# Shaping a helical minibinder for a UPF0342 protein

The starting design is an 89-residue minibinder that lays two helices against a largely helical surface of its target, the UPF0342 protein SAMN02745885_00410 from Carboxydocella. All structures and binding effects here are computed estimates, untested by experiment.

Target sequence: MVNVYDKAYELARALKASPEFLSYTKIKEKLEKDKETWQRIVDFRQKQLEIQARQLQGQKIEEELSQLQNLFNLLAANRDIAEFFQAEYAFSRLMFDIQKIIGEAVGLDMDWEKQMKTGS

Starting binder: SEEEEEAEKRRRLLIFLALFIFRALKLIRRVARRLIEEADDEEAKAIIAAAAMILMRRPMKIFDAIPEAVDEAEEEEEEEEEEERRRRR

This is the structural model for those sequences.
């Protein structure tokens, strides 16, 4: 009998050994040692969260999003920060793909349009 | 070159959008989890879960499409650079 939790731990171990995770943690640790630079990234993330919370509340965010994009570009002019953002994207993509694989395998892709066509 | 700078700017824009969308998905999940924990009955919990899934549908489709858009943009820039080099000869 297959133990689902054993497989989940095996997946977690594989994720920690993945190139995406290793690259992400390596550049993150480098940037954390430079507290001024790291604080700029933290401040960027805090501003991003505030904008997204306003969007969930139904507020228009077009001007704030444009300002955030400009700040992202200024930060990414630093080679290490650009590497950090690239590594974060790659790892986030991996996590998204894994969740998609699991969801499709067990039929958790709640597509209401597809269900309405069949009447069930 | 200017073409290389534009390709890098486009790639940077797509990474920004991808990260913004990915964090939006995480925020929706976190808010939904909090509301479900606070809900008084199972019907309210089901309504909150369904609403969260609907809100996540479009951002998830957009995020899934981003790597393809990056690849297509890079291919177009490489083709334009090759044609310009041929004209300069």
């Amino acid at each position: 009998m297959v133990n689902v939790y054993d497989k989940a731990y095996e997946l977690a171990r594989a994720l920690k050994a993945s190139p995406e995770f290793l690259s992400y943690t390596k550049i993150k640790e480098k940037l954390e040692k430079d507290k001024e630079t790291w604080q700029r990234i933290v401040d960027f993330r805090q501003k991003q969260l505030e904008i997204q919370a306003r969007q969930l509340q139904g507020q228009k965010i077009e001007e704030e999003l444009s300002q955030l994009q400009n700040l992202f570009n200024l930060l990414a002019a630093n080679r290490d920060i650009a590497e950090f953002f690239q590594a974060e994207y790659a790892f986030s993509r991996l996590m998204f793909d894994i969740q998609k694989i699991i969801g499709e395998a067990v039929g958790l892709d709640m597509d209401w349009e597809k269900q309405m066509k069949t009447g069930s | 070159s200017e073409e290389e700078e534009e390709a890098e700017k486009r790639r940077r824009l797509l990474i920004f959008l991808a990260l913004f969308i990915f964090r939006a998905l995480k925020l929706i999940r976190r808010v939904a989890r909090r509301l479900i924990e606070e809900a008084d009955d199972e019907e309210a919990k089901a309504i909150i879960a369904a609403a969260a899934m609907i809100l996540m549908r479009r951002p998830m489709k957009i995020f899934d499409a981003i790597p393809e858009a990056v690849d297509e943009a890079e291919e177009e820039e490489e083709e334009e650079e090759e044609e310009e080099r041929r004209r300069r000869r």

On binder helix 1, F16, L19 and F20 meet a hydrophobic stretch that includes target F44, L65, L68, F72 and F85, while binder R23 pairs with target E88. Helix 2 brings M60, F63 and D64 against target F96.

## 1. Positions 20, 24, 53 and 64

This variant combines F to Y at position 20, A to Y at 24, M to A at 53 and D to E at 64. Originally, F20 nestles among target Q48, I51, Q52, L65 and L68, and A24 grazes target Q52. M53 meets target M110, and D64 pairs with target R93 and K100.

Modelled with the target, the variant is seemingly a far weaker binder. No reliable placement emerges, and no single mutation can be blamed. The starting design remains the running best.

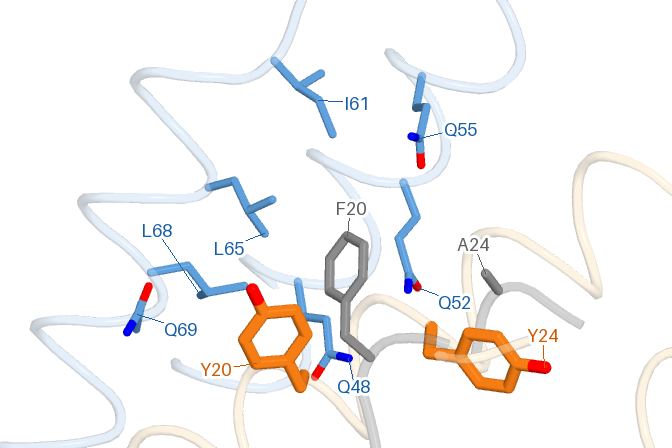
F to Y at 20 and A to Y at 24, overlaid on the earlier pose, with old side chains gray, new ones orange, and target residues including Q52, L65 and L68 blue. These views use one predicted model apiece and draw its polar contacts as dashes; a bond that most other predictions lack is treated as absent in the text.

## 2. R to K at position 29

Binder R29 only brushes target Q99. Status of the mutation: predicted affinity about level with the running best, which stays.

Lysine hydrogen-bonds to Q99, and binder M53 gains contact with target W112. The bond may do little more than replace one to water.

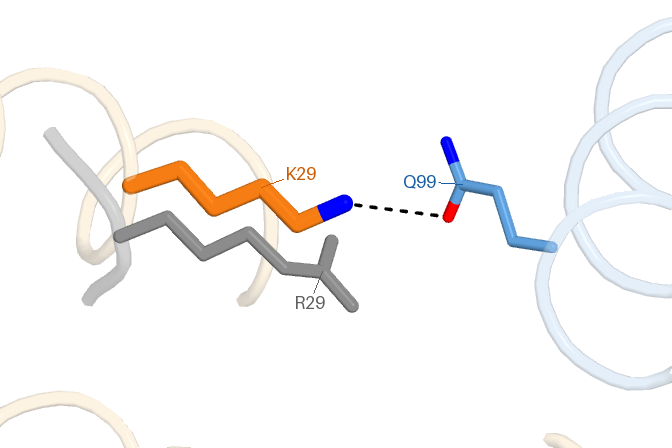
R to K at 29, beside target Q99.

## 3. L to A at position 25

Binder L25 makes marginal contact with target F96. With alanine, the predicted hold on the target loosens greatly, so leucine stays.

The complex has no dependable arrangement. So faint a contact hardly explains this; leucine may instead support the binder's own fold.

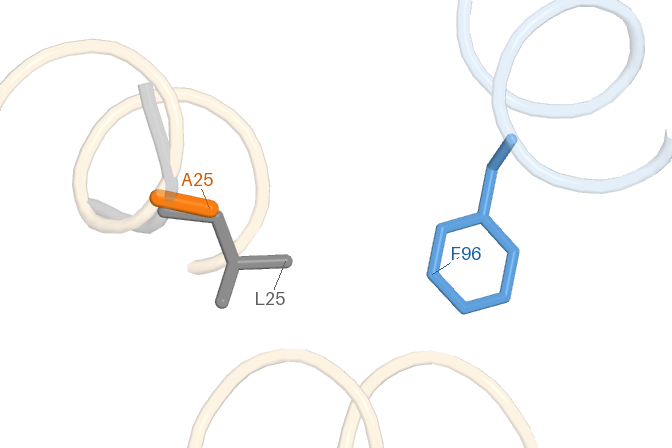
L to A at 25, beside target F96.

## 4. P to Y at position 67

P67, in binder helix 2, rests on target R93. The modelled tyrosine variant is seemingly no different as a binder and is set aside.

Tyrosine hydrogen-bonds to target R93 and D97. Target R93 also gains a salt bridge to binder D71 but loses its backbone hydrogen bond with binder F63. Gains and losses may cancel.

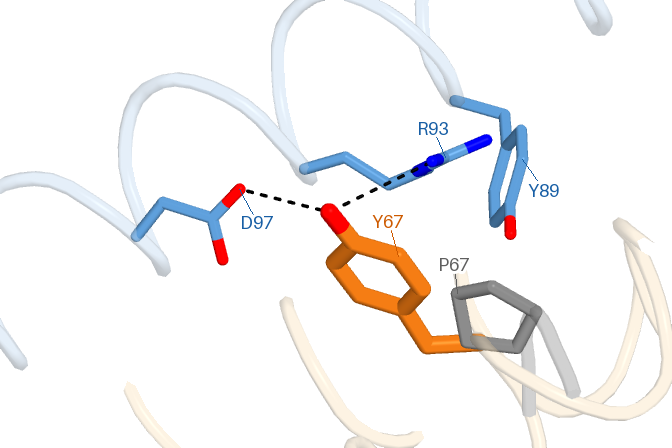
P to Y at 67, with target Y89, R93 and D97.

## 5. I to V at position 66

Binder I66 lightly touches target Y89. Status of the mutation: predicted affinity diminished versus the running best, so isoleucine stays.

Valine makes no lasting target contact. Being one carbon smaller, it may leave nearby packing less complete.

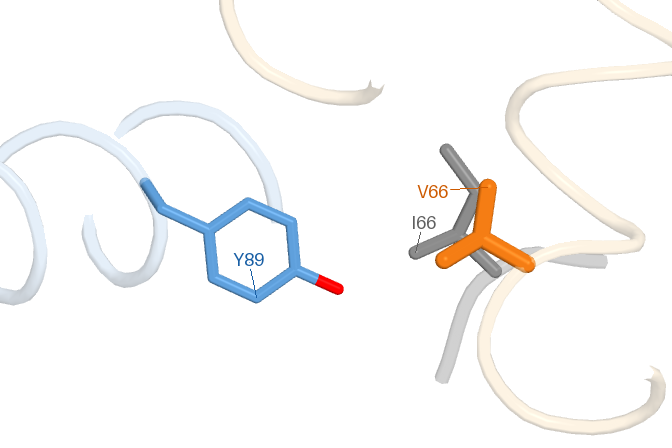
I to V at 66, beside target Y89.

## 6. Positions 12, 19, 24 and 27

Helix 1 receives R to I at position 12, L to V at 19, A to V at 24 and L to A at 27. On the target, R12 meets A76; L19 meets F85, E88 and Y89; A24 skims Q52; and L27 covers Q52 and L56.

With these mutations, the predicted hold loosens sharply, and all are dropped. The binder's placement becomes uncertain. Shortening two leucines while adding β-branched residues, which suit helices poorly, could harm both packing and fold.

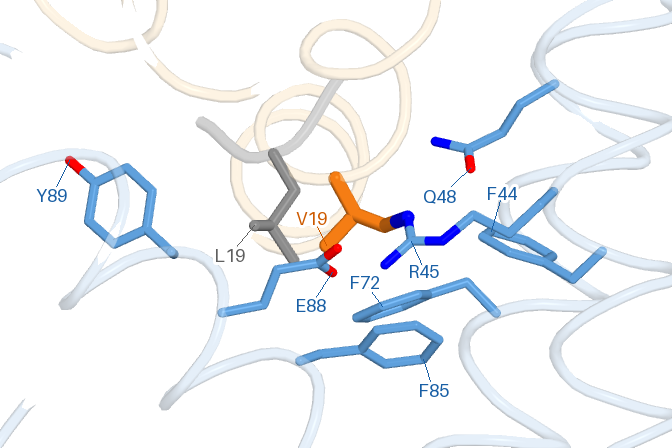
L to V at 19, with target residues including F85, E88 and Y89.

## 7. I to Y at position 15

Binder I15 lies just within reach of target F72, F85, Q86 and Y89. In the model, the tyrosine variant appears a much weaker binder and is discarded.

No convincing complex forms. Light contact need not mean spare room, and the ring may crowd these neighbours.

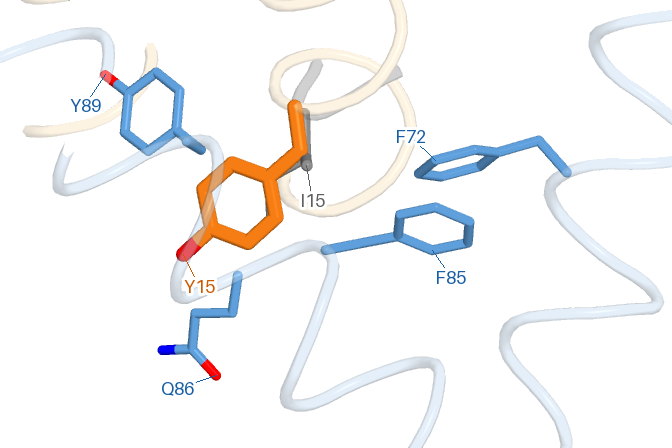
I to Y at 15, among target F72, F85, Q86 and Y89.

## 8. I to R at position 54

I54, in binder helix 2, grazes target W112. Status of the mutation: predicted affinity improved, making this the running best.

Arginine has no persistent target partner, so contacts do not explain the gain. Longer-range attraction to the target's nearby acidic residues is one possibility.

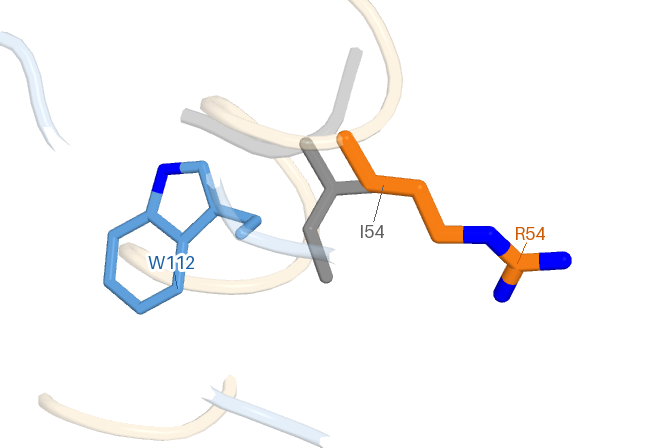
I to R at 54, beside target W112.

## 9. P to N at position 67

Binder P67 still leans on target R93. With asparagine, the predicted hold tightens, and N67 joins R54 in the running best.

Asparagine hydrogen-bonds to target Y89 and makes a backbone hydrogen bond with R93. Binder F20, L25 and R29 gain contacts with target I61, F96 and Q99, respectively. Removing proline may ease the helix, but tyrosine also removed it, so asparagine's compact polar fit probably matters.

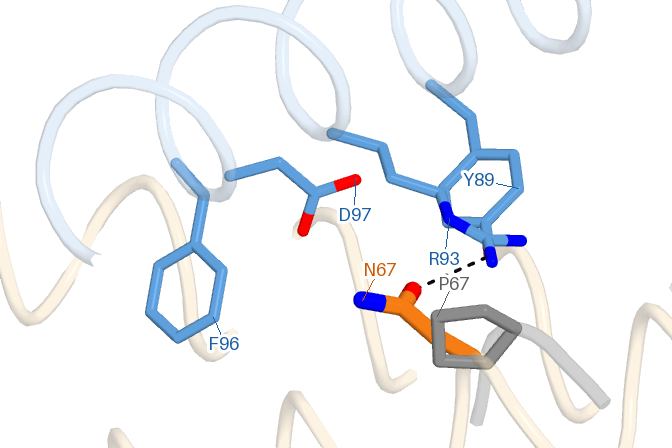
P to N at 67, with target Y89, R93, F96 and D97.

## 10. A to Y at position 24

Binder A24 scarcely reaches target Q52. Modelled in complex, the tyrosine variant seemingly binds about as well as the running best and is not adopted.

The ring lies against target Q52, Q55 and L56. Covering this partly polar patch apparently earns little.

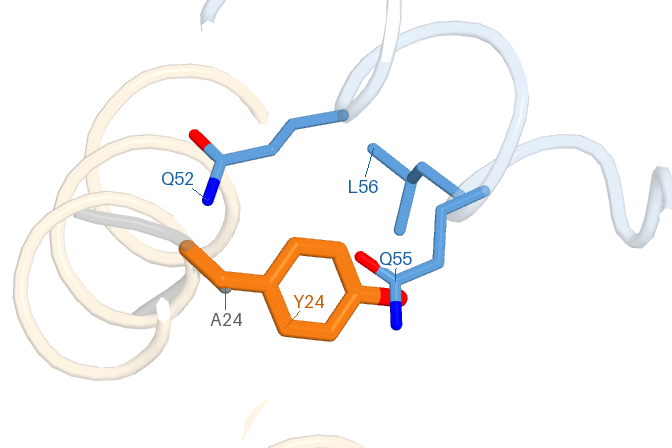
A to Y at 24, with target Q52, Q55 and L56.

## 11. Positions 12, 23, 60 and 61

The mutations are R to Y at position 12, R to E at 23, M to L at 60 and K to R at 61. R12 now touches target F72, N73 and A76, and R23 pairs with target E88 near R45. M60 meets target F96, and K61 pairs with target D111 and E113.

Status of the combination: predicted affinity diminished, so none is kept.

Y12 shifts to target A82 and Q86, L60 keeps target F96, and R61 retains only target D111. E23 pairs with target R45 but lies near E88, trading one repulsion for another. Binder F20, L25 and L27 each lose a contact, which may contribute, although no mutation is isolated.

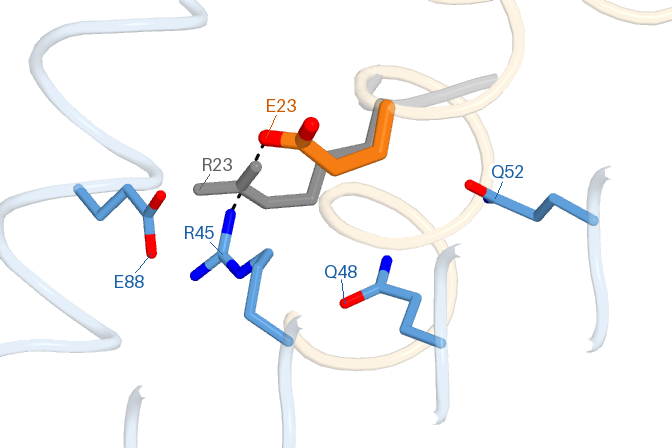
R to E at 23, with target R45, Q48, Q52 and E88.

## 12. E to L at position 4

E4, near the binder's N-terminus, has no regular target partner. With leucine, the predicted hold is essentially unchanged, and glutamate stays.

Leucine finds no partner either, probably because it lies too far from the interface.

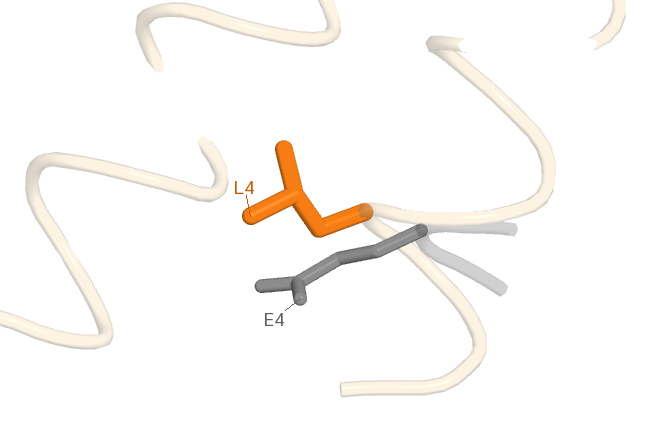
E to L at 4, with no target residue near enough to draw.

## 13. F to I at position 16

Binder F16 sits among target F44, L65, L68, Q69 and F72. The modelled isoleucine variant is seemingly a far weaker binder and is rejected.

Isoleucine reaches only F72, and binder R12 loses target N73 and A76. A shorter, branched side chain apparently cannot fill the ring's space.

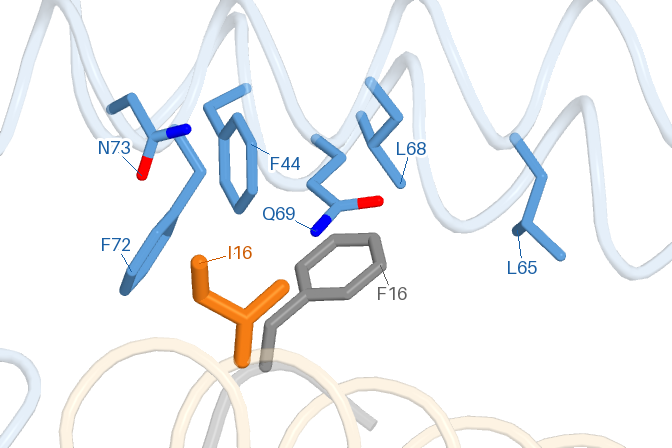
F to I at 16, with target residues including F44, L68 and F72.

## 14. F to M at position 16

Binder F16 again starts in the pocket lined by target F44, L65 and L68. Status of the mutation: predicted affinity diminished, so phenylalanine remains.

Methionine keeps only target Q69 and F72. Its reach may explain a milder loss than with isoleucine, but hydrophobicity alone seems insufficient.

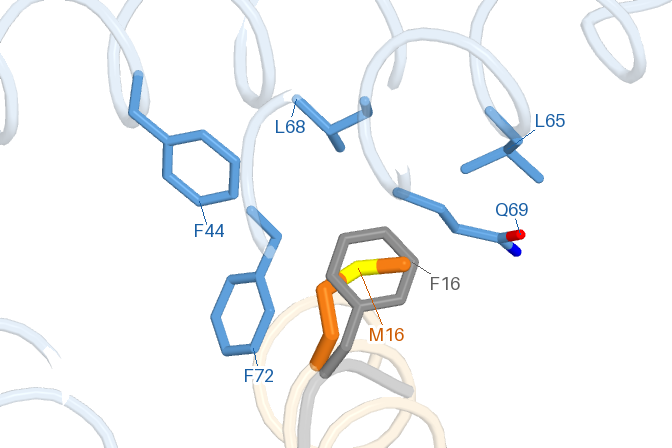
F to M at 16, among target F44, L65, L68, Q69 and F72.

## 15. Positions 11, 12, 24 and 70

This variant combines R to K at position 11, R to M at 12, A to Y at 24 and V to I at 70. On the target, R11 brushes Q86; R12 meets F72, N73 and A76; A24 skims Q52; and V70 rests on Y89.

With these mutations, the predicted hold tightens, and all four enter the running best.

K11 makes no lasting contact, M12 settles against target F72, A82 and Q86, Y24 covers target Q52, Q55 and L56, and I70 keeps target Y89. Binder E8 and I15 also engage target Q86. Fuller packing may help, but the credit cannot be divided, and Y24 alone made little difference.

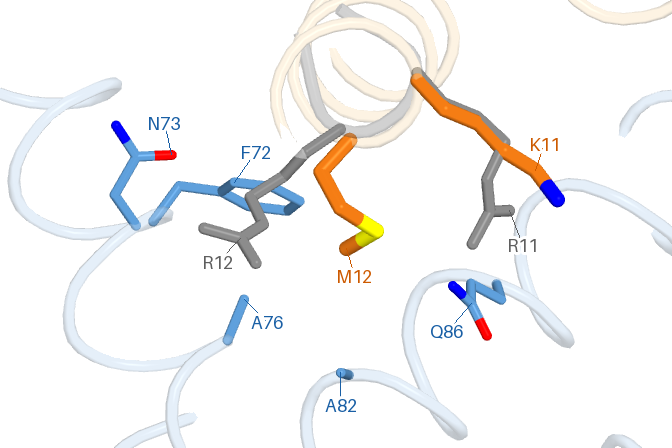
R to M at 12 and R to K at 11, with target residues including F72, A82 and Q86.

## 16. F to E at position 16

Binder F16 still spans target F44, L65, L68, Q69 and F72. As modelled, the glutamate variant appears a weaker binder and is dropped.

Glutamate touches only F72, and binder F20, L25 and F63 each lose a contact. Its carboxylate probably suits this largely nonpolar pocket poorly.

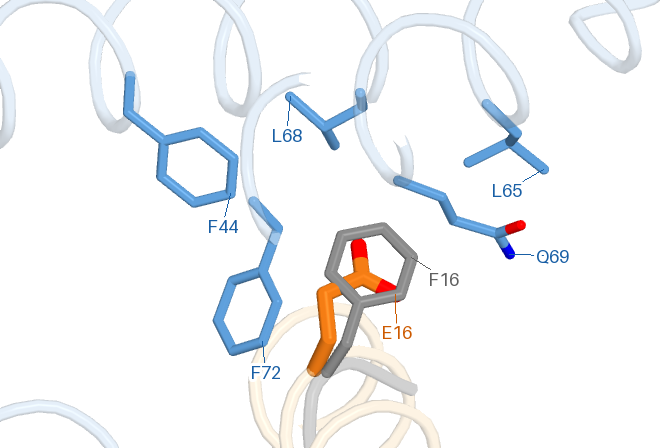
F to E at 16, among target F44, L65, L68, Q69 and F72.

## 17. L to W at position 19

Binder L19 lies against target F85, E88 and Y89. Status of the mutation: predicted affinity diminished, so leucine stays.

Tryptophan leaves F85 and Y89 for target F44 and Q48 and hydrogen-bonds to E88. Binder F16 loses target F44, and binder R23 loses its packing against target R45, suggesting that the large ring displaces useful neighbours.

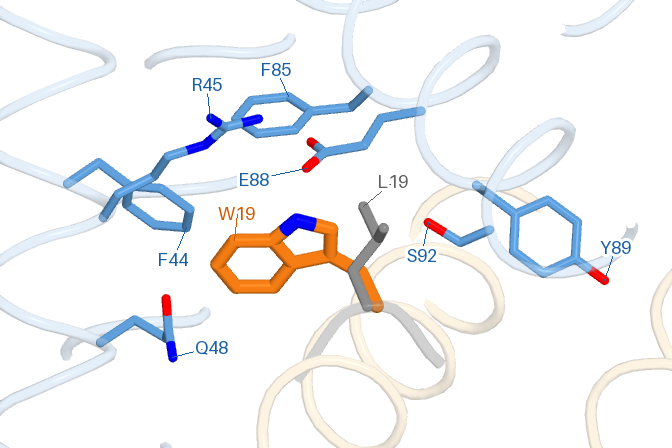
L to W at 19, with target residues including F44, F85, E88 and Y89.

## What this target wants

The overall best is variant 15, predicted to bind far better than the start. It carries K11, M12, Y24, R54, N67 and I70.

Final binder: SEEEEEAEKRKMLLIFLALFIFRYLKLIRRVARRLIEEADDEEAKAIIAAAAMRLMRRPMKIFDAINEAIDEAEEEEEEEEEEERRRRR

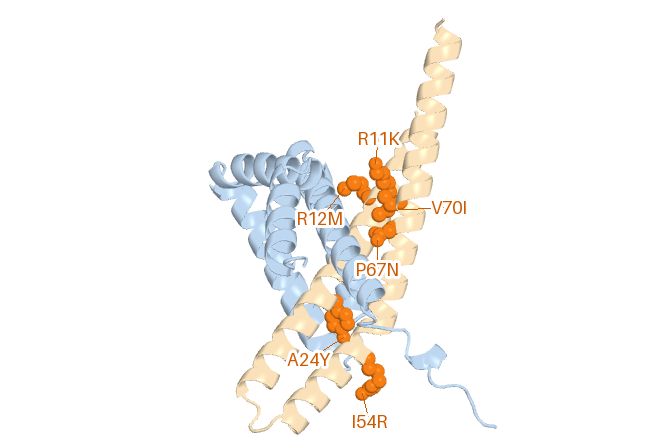
The final complex, with the target pale blue, the binder pale orange and side chains changed from the start as orange spheres.

The predictions favor a closely fitted hydrophobic face on binder helix 1. Phenylalanine at 16 beats every replacement tried, and leucine at 19 beats tryptophan. F20 packs broadly and R23 pairs with target E88, though neither is tested alone. M12 and Y24 extend this face, with a predicted benefit only as part of a group of mutations.

On helix 2, the models keep M60, F63 and D64 around target F96. They favor a small hydrogen-bonding asparagine at 67, near target Y89 and R93, and, for unclear reasons, arginine at 54.

The predictions argue against bulky rings at binder positions 15 and 19, smaller or charged residues at 16, and trimming L25 or I66. Even a side chain that hardly meets the target can matter.